The target was the Rho-binding antiterminator from Chitinophaga, modelled with this sequence: MNNSKITYTPIDCNYYDRLEAWATGQILCHIIFKSTPLQGDLSTYDGYIKNLFTINGEEFMELDNGRHLRLDQLVSVNGIALVQNQCKI

The starting binder was a 121-residue nanobody (VHH): ELQLVESGGGLVQAGGSLTVSCAASGFIGRFARDGWSRQAPGKERELVAGISFAGRINYADTVKGRFTISRDNAKNTLYLQMNSLKPEDTAMYYCARKHIDIETGTDHIYWGQGTQVTVSG

Modelled complex:
């Protein structure tokens, strides 16, 4: 964990489910993300989510180019913005 | 059409254990998550436990360490093992399956009719 910067809060569980569905379905993703958690310049990536994983309570994705993103860096994936919803299951 | 049927509810003493089951039948398609939620009288339905298609599990804080969710994919059956039961666990327990349309990003949750768990003492 890079503990010198910003404390991680888990993303909306419904959004996590979307990420998992895209990863397991091998769906090409257009990902818009910030260069650092919660701030920084916007960047884009077109490719596949290879894996989703958690280390010390922080959630990450691994892209097919080997890059890791902490999930709170995300702005949108495939045009669906990161939003907070109450989990029902 | 997808049908979810819960079973195994009943009356149990505080400190006891109970397993509830959910059999899924009908619609065969991609799904994102199975789960259990519960609703006590006069309260909102609340998350208890979930398991994703890939096997990632989550629990509500109020049940962590006491409840275990599992799924038998061959039988298309979801389970909730409840240990160290407390009177506040008394509720109608609903199983659910969430489908996500990965093209549109919309989701649909199919709910069972529920099974009553009552914890006395």

The site centered on a helical stretch of the target, from Cys13 to Thr24, and on its C-terminal Lys88 and Ile89. In the starting complex, binder Arg33 (CDR1) and Lys98 (CDR3) formed salt bridges with target Asp17, CDR2 gathered around target Glu20, and framework residues met the target's C terminus. Both chains are numbered sequentially, without an antibody numbering scheme. All structures and binding effects were computed predictions, not measurements. Each mutant was built from the best design so far, called the reference, and compared with it.

N58D, in CDR2, was predicted to improve binding and became the reference. Asn58 had only grazed target Ile89, whereas Asp58 lay against target Cys87. Elsewhere, binder Phe31 gained contact with target Ala21 and Thr24, binder Arg33 exchanged target Ile89 for Cys13, and binder Arg30 and Ser37 lost their hydrogen bonds to the target. No single contact clearly explained the gain.

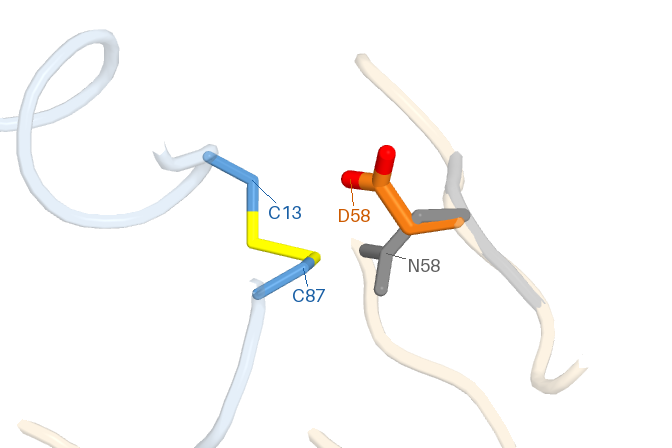
N58D near target Cys13 and Cys87, with the old binder overlaid on the new pose (old side chain gray, new side chain orange, target residues blue). Dashes in these pictures mark polar contacts in a single prediction; a bond that most other predictions lack is treated as absent in the text.

G105F, in CDR3, was favored by the calculation and was carried forward. In the reference, Gly105 had made only marginal contact with target Arg18 and Ile80. Phe105 formed a backbone hydrogen bond to Arg18 and rested against target Trp22. Binder Ser52 and Ala54 also gained hydrogen bonds to target Glu20, while binder Phe31 and Phe53 lost packing contacts. Replacing a flexible glycine may have steadied the loop.

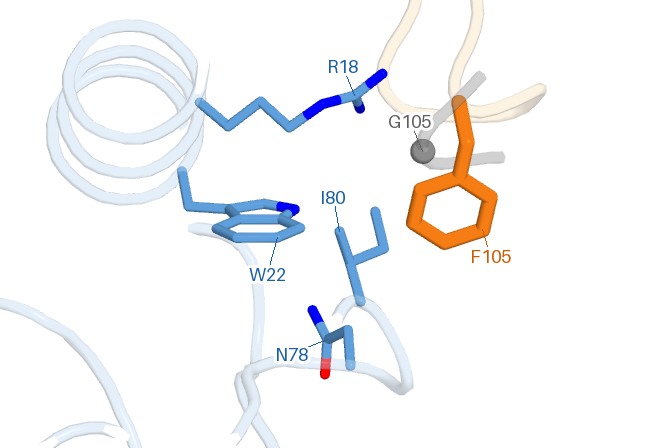
G105F with target Arg18, Trp22, Asn78 and Ile80.

The CDR1 double mutant R30T/G35E came out far behind in the prediction. Arg30 had hydrogen-bonded to target Thr24, and Gly35 had lain at the edge of target Ile89. The mutant could not be placed reliably on the target, so its contacts offered no explanation. A glutamate may have been hard to fit where there had been no side chain, but the two mutations were not separated.

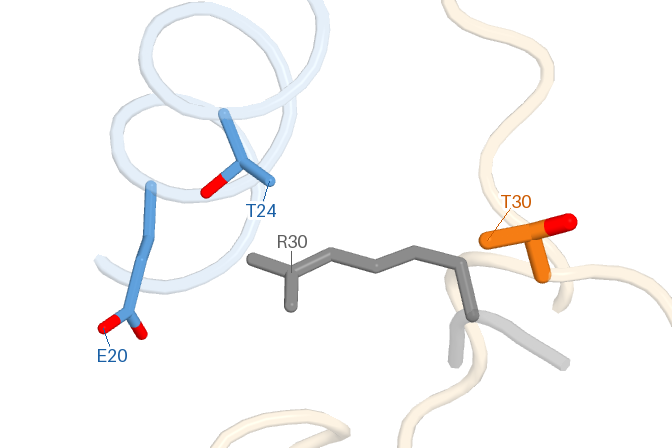
R30T with target Glu20 and Thr24.

With D34S in CDR1 and A54L in CDR2, predicted affinity rose, and both mutations joined the reference. Asp34 had brushed target Ile89, and Ser34 made no consistent contact. Leu54 kept the backbone hydrogen bond and packing that alanine had made with target Glu20, and also reached target Thr24. The added nonpolar contact was a plausible source of the gain, although removing the charge at position 34 could also have contributed.

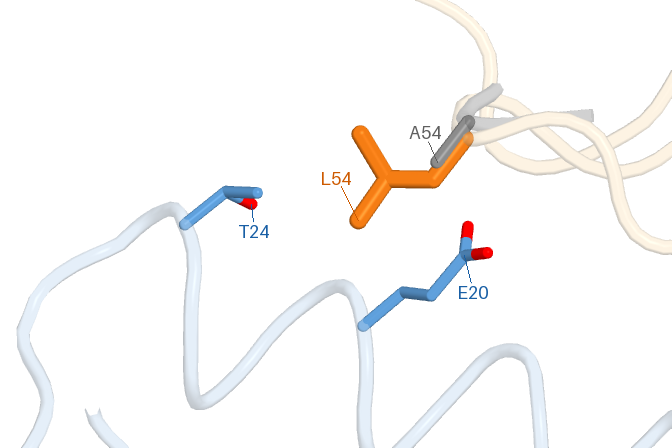
A54L with target Glu20 and Thr24.

I102M, in CDR3, left predicted binding essentially unchanged and was not adopted. Ile102 had sat against target Ala21 and Ile27, while Met102 retained only Ala21. This small hydrophobic patch appeared to accept either a branched or a flexible nonpolar side chain.

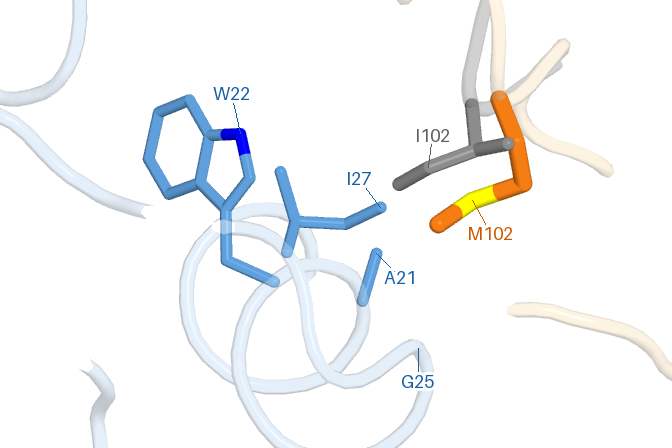
I102M with target Ala21, Trp22, Gly25 and Ile27.

S52L in CDR2, combined with I100D in CDR3, was strongly disfavored. Ser52 had hydrogen-bonded to target Glu20, whereas leucine, which has no hydroxyl, leaned on target Tyr16. Ile100 had covered target Asp17 and Arg18, but Asp100 scarcely reached them and brought a negative charge near Asp17. Binder Arg56 also lost its hydrogen bond to the backbone of target Ile11. Either mutation could have caused the drop, which new CDR1 contacts did not offset.

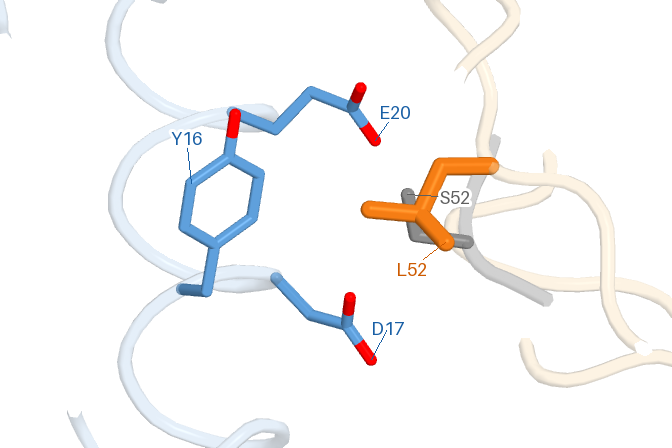
S52L with target Tyr16, Asp17 and Glu20.

F105A came out about level with the reference, which kept Phe105. Alanine gave up the contact with target Trp22 but preserved the backbone hydrogen bond to target Arg18. The ring therefore seemed dispensable, suggesting that the earlier gain over glycine owed more to backbone conformation than to aromatic packing.

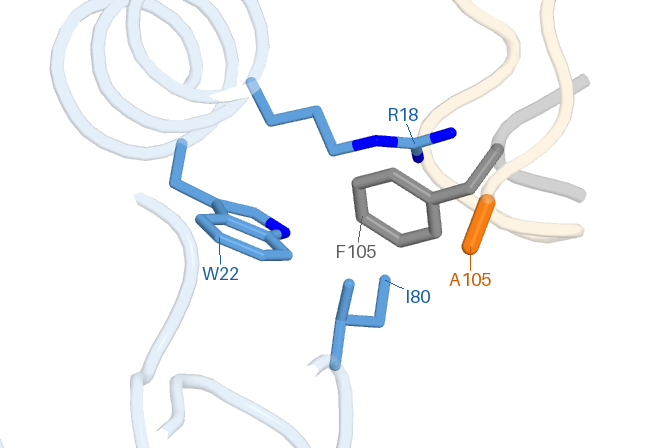
F105A with target Arg18, Trp22 and Ile80.

R56S, in CDR2, was predicted to impair binding severely. Arg56 had stretched along target Cys13 and Tyr16, hydrogen-bonded to the backbone of target Ile11 and formed a salt bridge with target Glu59. Serine kept only the Tyr16 contact. The position appeared to depend on arginine's reach and on a charged tip able to engage both backbone and carboxylate.

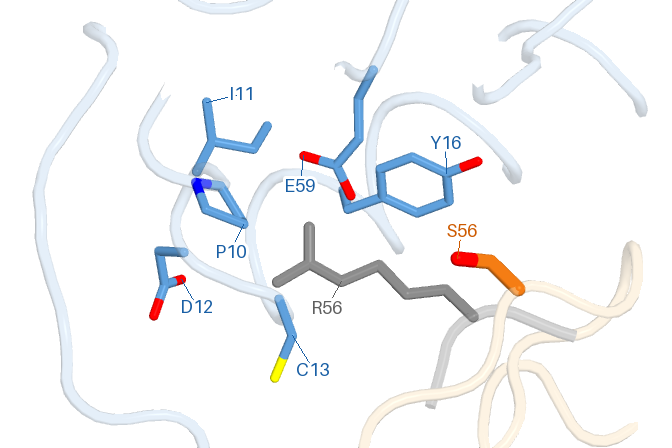
R56S with target Pro10, Ile11, Asp12, Cys13, Tyr16 and Glu59.

The D58N mutant, which restored the starting residue, was predicted to bind more weakly. In this reference Asp58 only skimmed target Cys13, and Asn58 was similarly peripheral to target Cys13 and Ile89. The contacts did not explain the difference. Since the two side chains are nearly the same shape, the preference for aspartate may have been electrostatic.

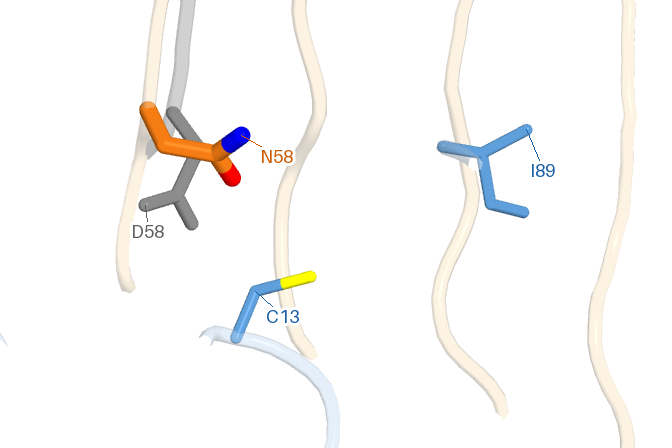
D58N with target Cys13 and Ile89.

F53K, in CDR2, made no appreciable difference to the prediction and was not retained. Both residues hydrogen-bonded to target Glu20 through the binder's main chain, which probably explained why such different side chains were interchangeable. Elsewhere, binder Phe105 traded its hydrogen bond to target Arg18 for a packing contact.

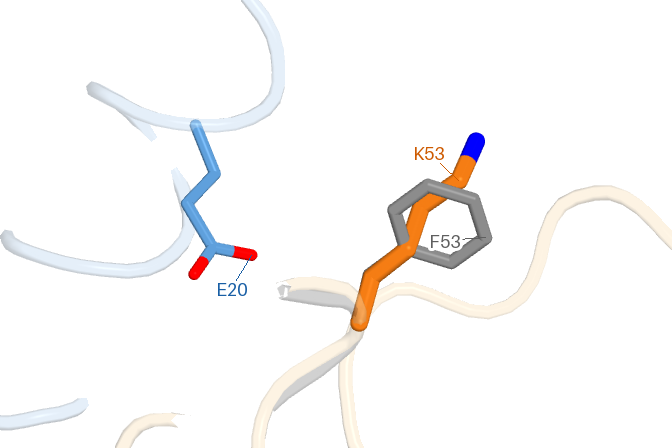
F53K with target Glu20.

With K98S, in CDR3, predicted affinity fell. Lys98 had formed a salt bridge with target Asp17 and a hydrogen bond with target Asn14, while also touching target Ile89. Only the Ile89 contact survived with serine. A new salt bridge between binder Asp107 and target Lys88 apparently did not make up for the polar contacts lost at the helix.

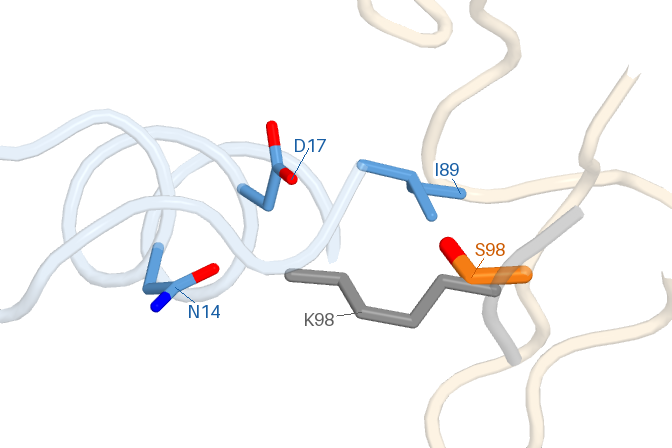
K98S with target Asn14, Asp17 and Ile89.

A32Y in CDR1, together with F105T, was disfavored by the calculation. Ala32 had lain at the fringe of target Asp17 and Glu20, and tyrosine found no stable partner. Thr105 touched target Ile80 but lacked both the Trp22 contact and the backbone hydrogen bond to target Arg18. The tolerated Ala105 had kept that bond, but F53K had lost it without penalty, so its loss was not a sufficient explanation and the tyrosine could equally have been responsible.

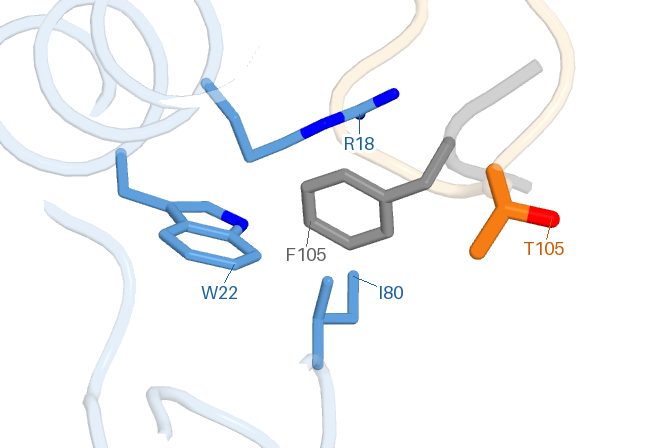
F105T with target Arg18, Trp22 and Ile80.

The CDR2 double mutant S52K/R56V was predicted to bind far more weakly. Lys52 lay against target Tyr16 and made no hydrogen bond to target Glu20, despite their opposite charges. Val56 made only glancing contact with target Tyr16 and Thr54, losing arginine's interactions with target Ile11, Cys13 and Glu59. Given R56S, removal of the arginine may have been enough, leaving the effect of Lys52 uncertain.

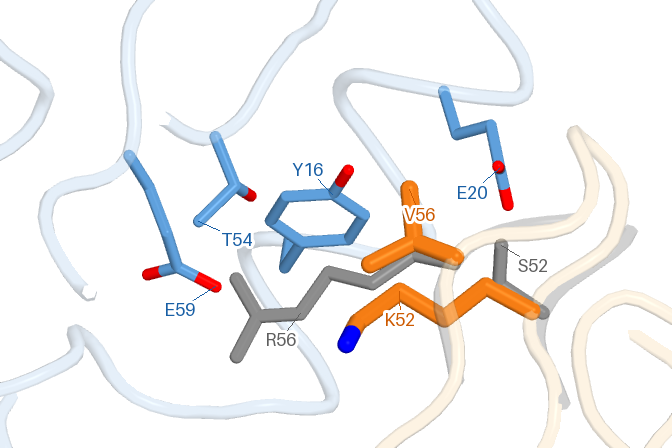
R56V and S52K near target Tyr16, Glu20, Thr54 and Glu59, with the old binder overlaid on the new pose.

K98N came out behind the reference in the prediction. Like serine, asparagine kept the contact with target Ile89 but lost the hydrogen bond to target Asn14 and the salt bridge with target Asp17. The agreement between these neutral replacements suggested that polarity alone could not stand in for lysine's length and charge.

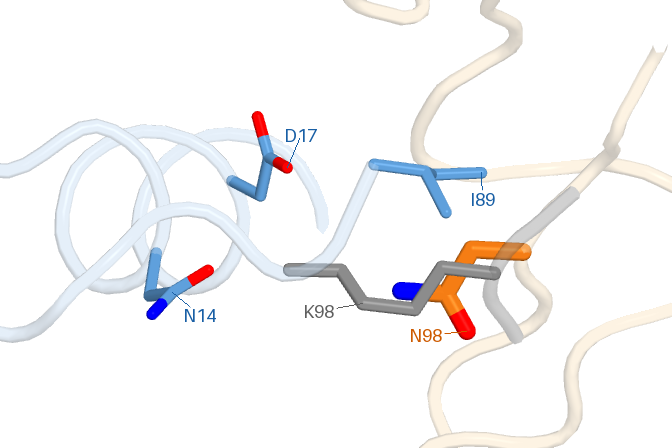
K98N with target Asn14, Asp17 and Ile89.

D58L was predicted to impair binding. Leucine settled against target Cys13 and Cys87, whereas aspartate had hardly reached Cys13, so the added contact did not account for the outcome. With both asparagine and leucine disfavored, the carboxylate seemed to matter indirectly, perhaps through longer-range electrostatics or the conformation of CDR2.

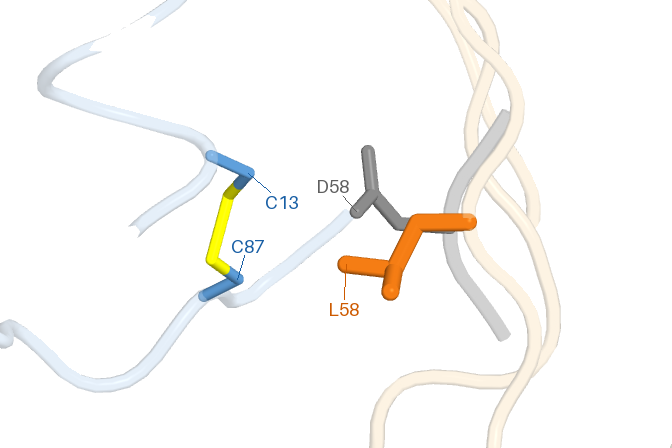
D58L with target Cys13 and Cys87.

S52Y caused a steep fall in predicted affinity. Tyrosine pressed against target Tyr16 and Glu20 but did not reproduce serine's hydrogen bond to Glu20. As in the mutant containing S52L, binder Arg56 lost its hydrogen bond to the backbone of target Ile11. This single mutation suggested that bulk at position 52 both removed a polar contact and disturbed the neighboring arginine.

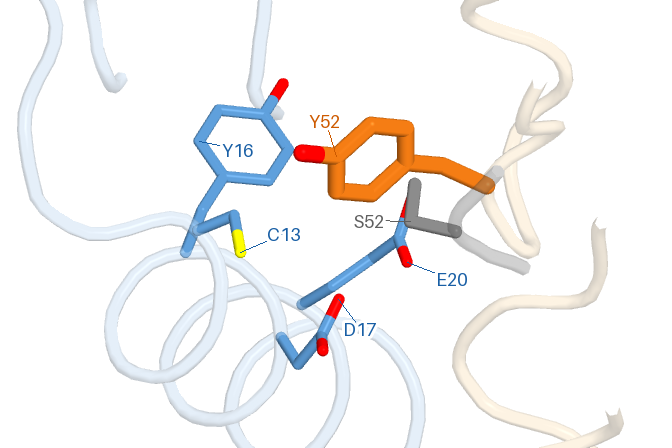
S52Y with target Cys13, Tyr16, Asp17 and Glu20.

R33K in CDR1, paired with D107L in CDR3, was heavily disfavored by the calculation. Lys33 preserved the salt bridge with target Asp17 and added a hydrogen bond to the backbone of target Ile89, but lost contact with target Cys13. Leu107 could not form the salt bridge that Asp107 had made with target Arg18. The lost ion pair was a plausible cause, although a specific need for arginine at position 33 could not be excluded.

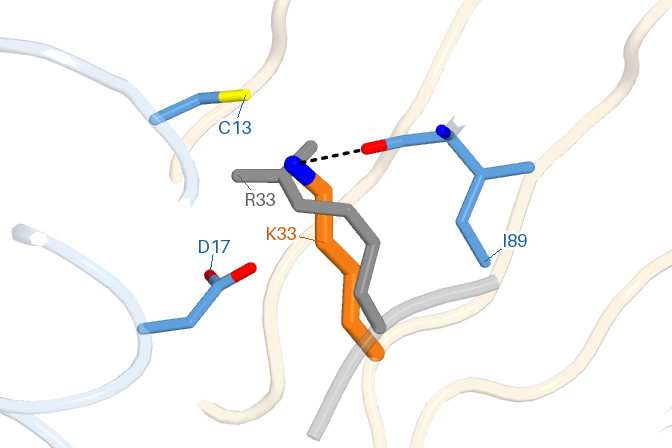
R33K with target Cys13, Asp17 and Ile89.

The R33W mutant was predicted to bind much more weakly. Tryptophan still lay against target Asp17 and Ile89, but the salt bridge and the contact with target Cys13 disappeared, and binder Ala96 lost touch with Ile89. A large neutral ring appeared to be a poor substitute for a positive charge beside Asp17.

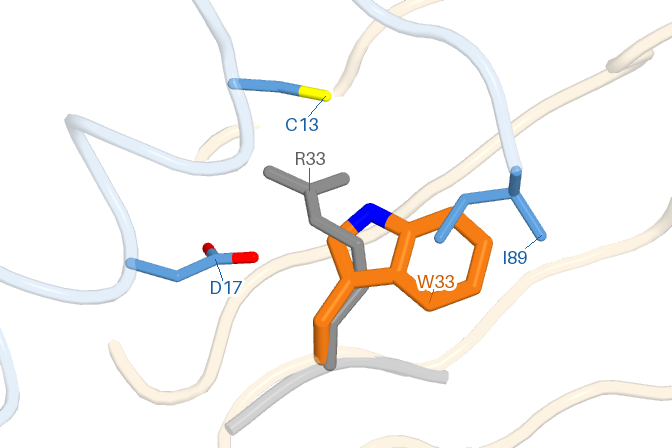
R33W with target Cys13, Asp17 and Ile89.

The best design overall carried D34S, A54L, N58D and G105F. It came out far ahead of the starting nanobody in the prediction, and its interface was modelled with confidence.

Its sequence was: ELQLVESGGGLVQAGGSLTVSCAASGFIGRFARSGWSRQAPGKERELVAGISFLGRIDYADTVKGRFTISRDNAKNTLYLQMNSLKPEDTAMYYCARKHIDIETFTDHIYWGQGTQVTVSG

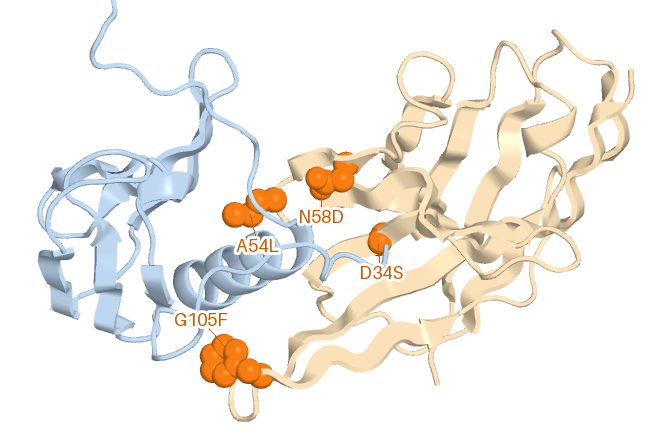
The final complex, with the target in pale blue, the binder in pale orange and the side chains that differ from the start as orange spheres.

Overall, the predictions favored a binder that met the target's acidic residues with long, positively charged side chains. Binder Arg33 and Lys98 paired with target Asp17, and binder Arg56 spanned target Glu59 and the Ile11 backbone. Single replacements were costly at all three positions, especially the arginines. Position 52 favored a small hydrogen-bond donor, serine, facing target Glu20. Aspartate was preferred at position 58 for reasons the contacts did not reveal, and binder Asp107 complemented target Arg18, although its contribution was never isolated.

Around this polar core, the favored design placed nonpolar side chains at binder positions 54, 100 and 102 along the helix, while framework Leu47 and Trp111 met the target's C terminus. Positions 53 and 105 appeared to act mainly through their backbones, with phenylalanine or lysine accepted at 53 and phenylalanine or alanine preferable to glycine at 105. The predictions argued against neutralizing the basic anchors, enlarging residue 52, or giving up a charged or hydrogen-bonding group simply to add hydrophobic contact.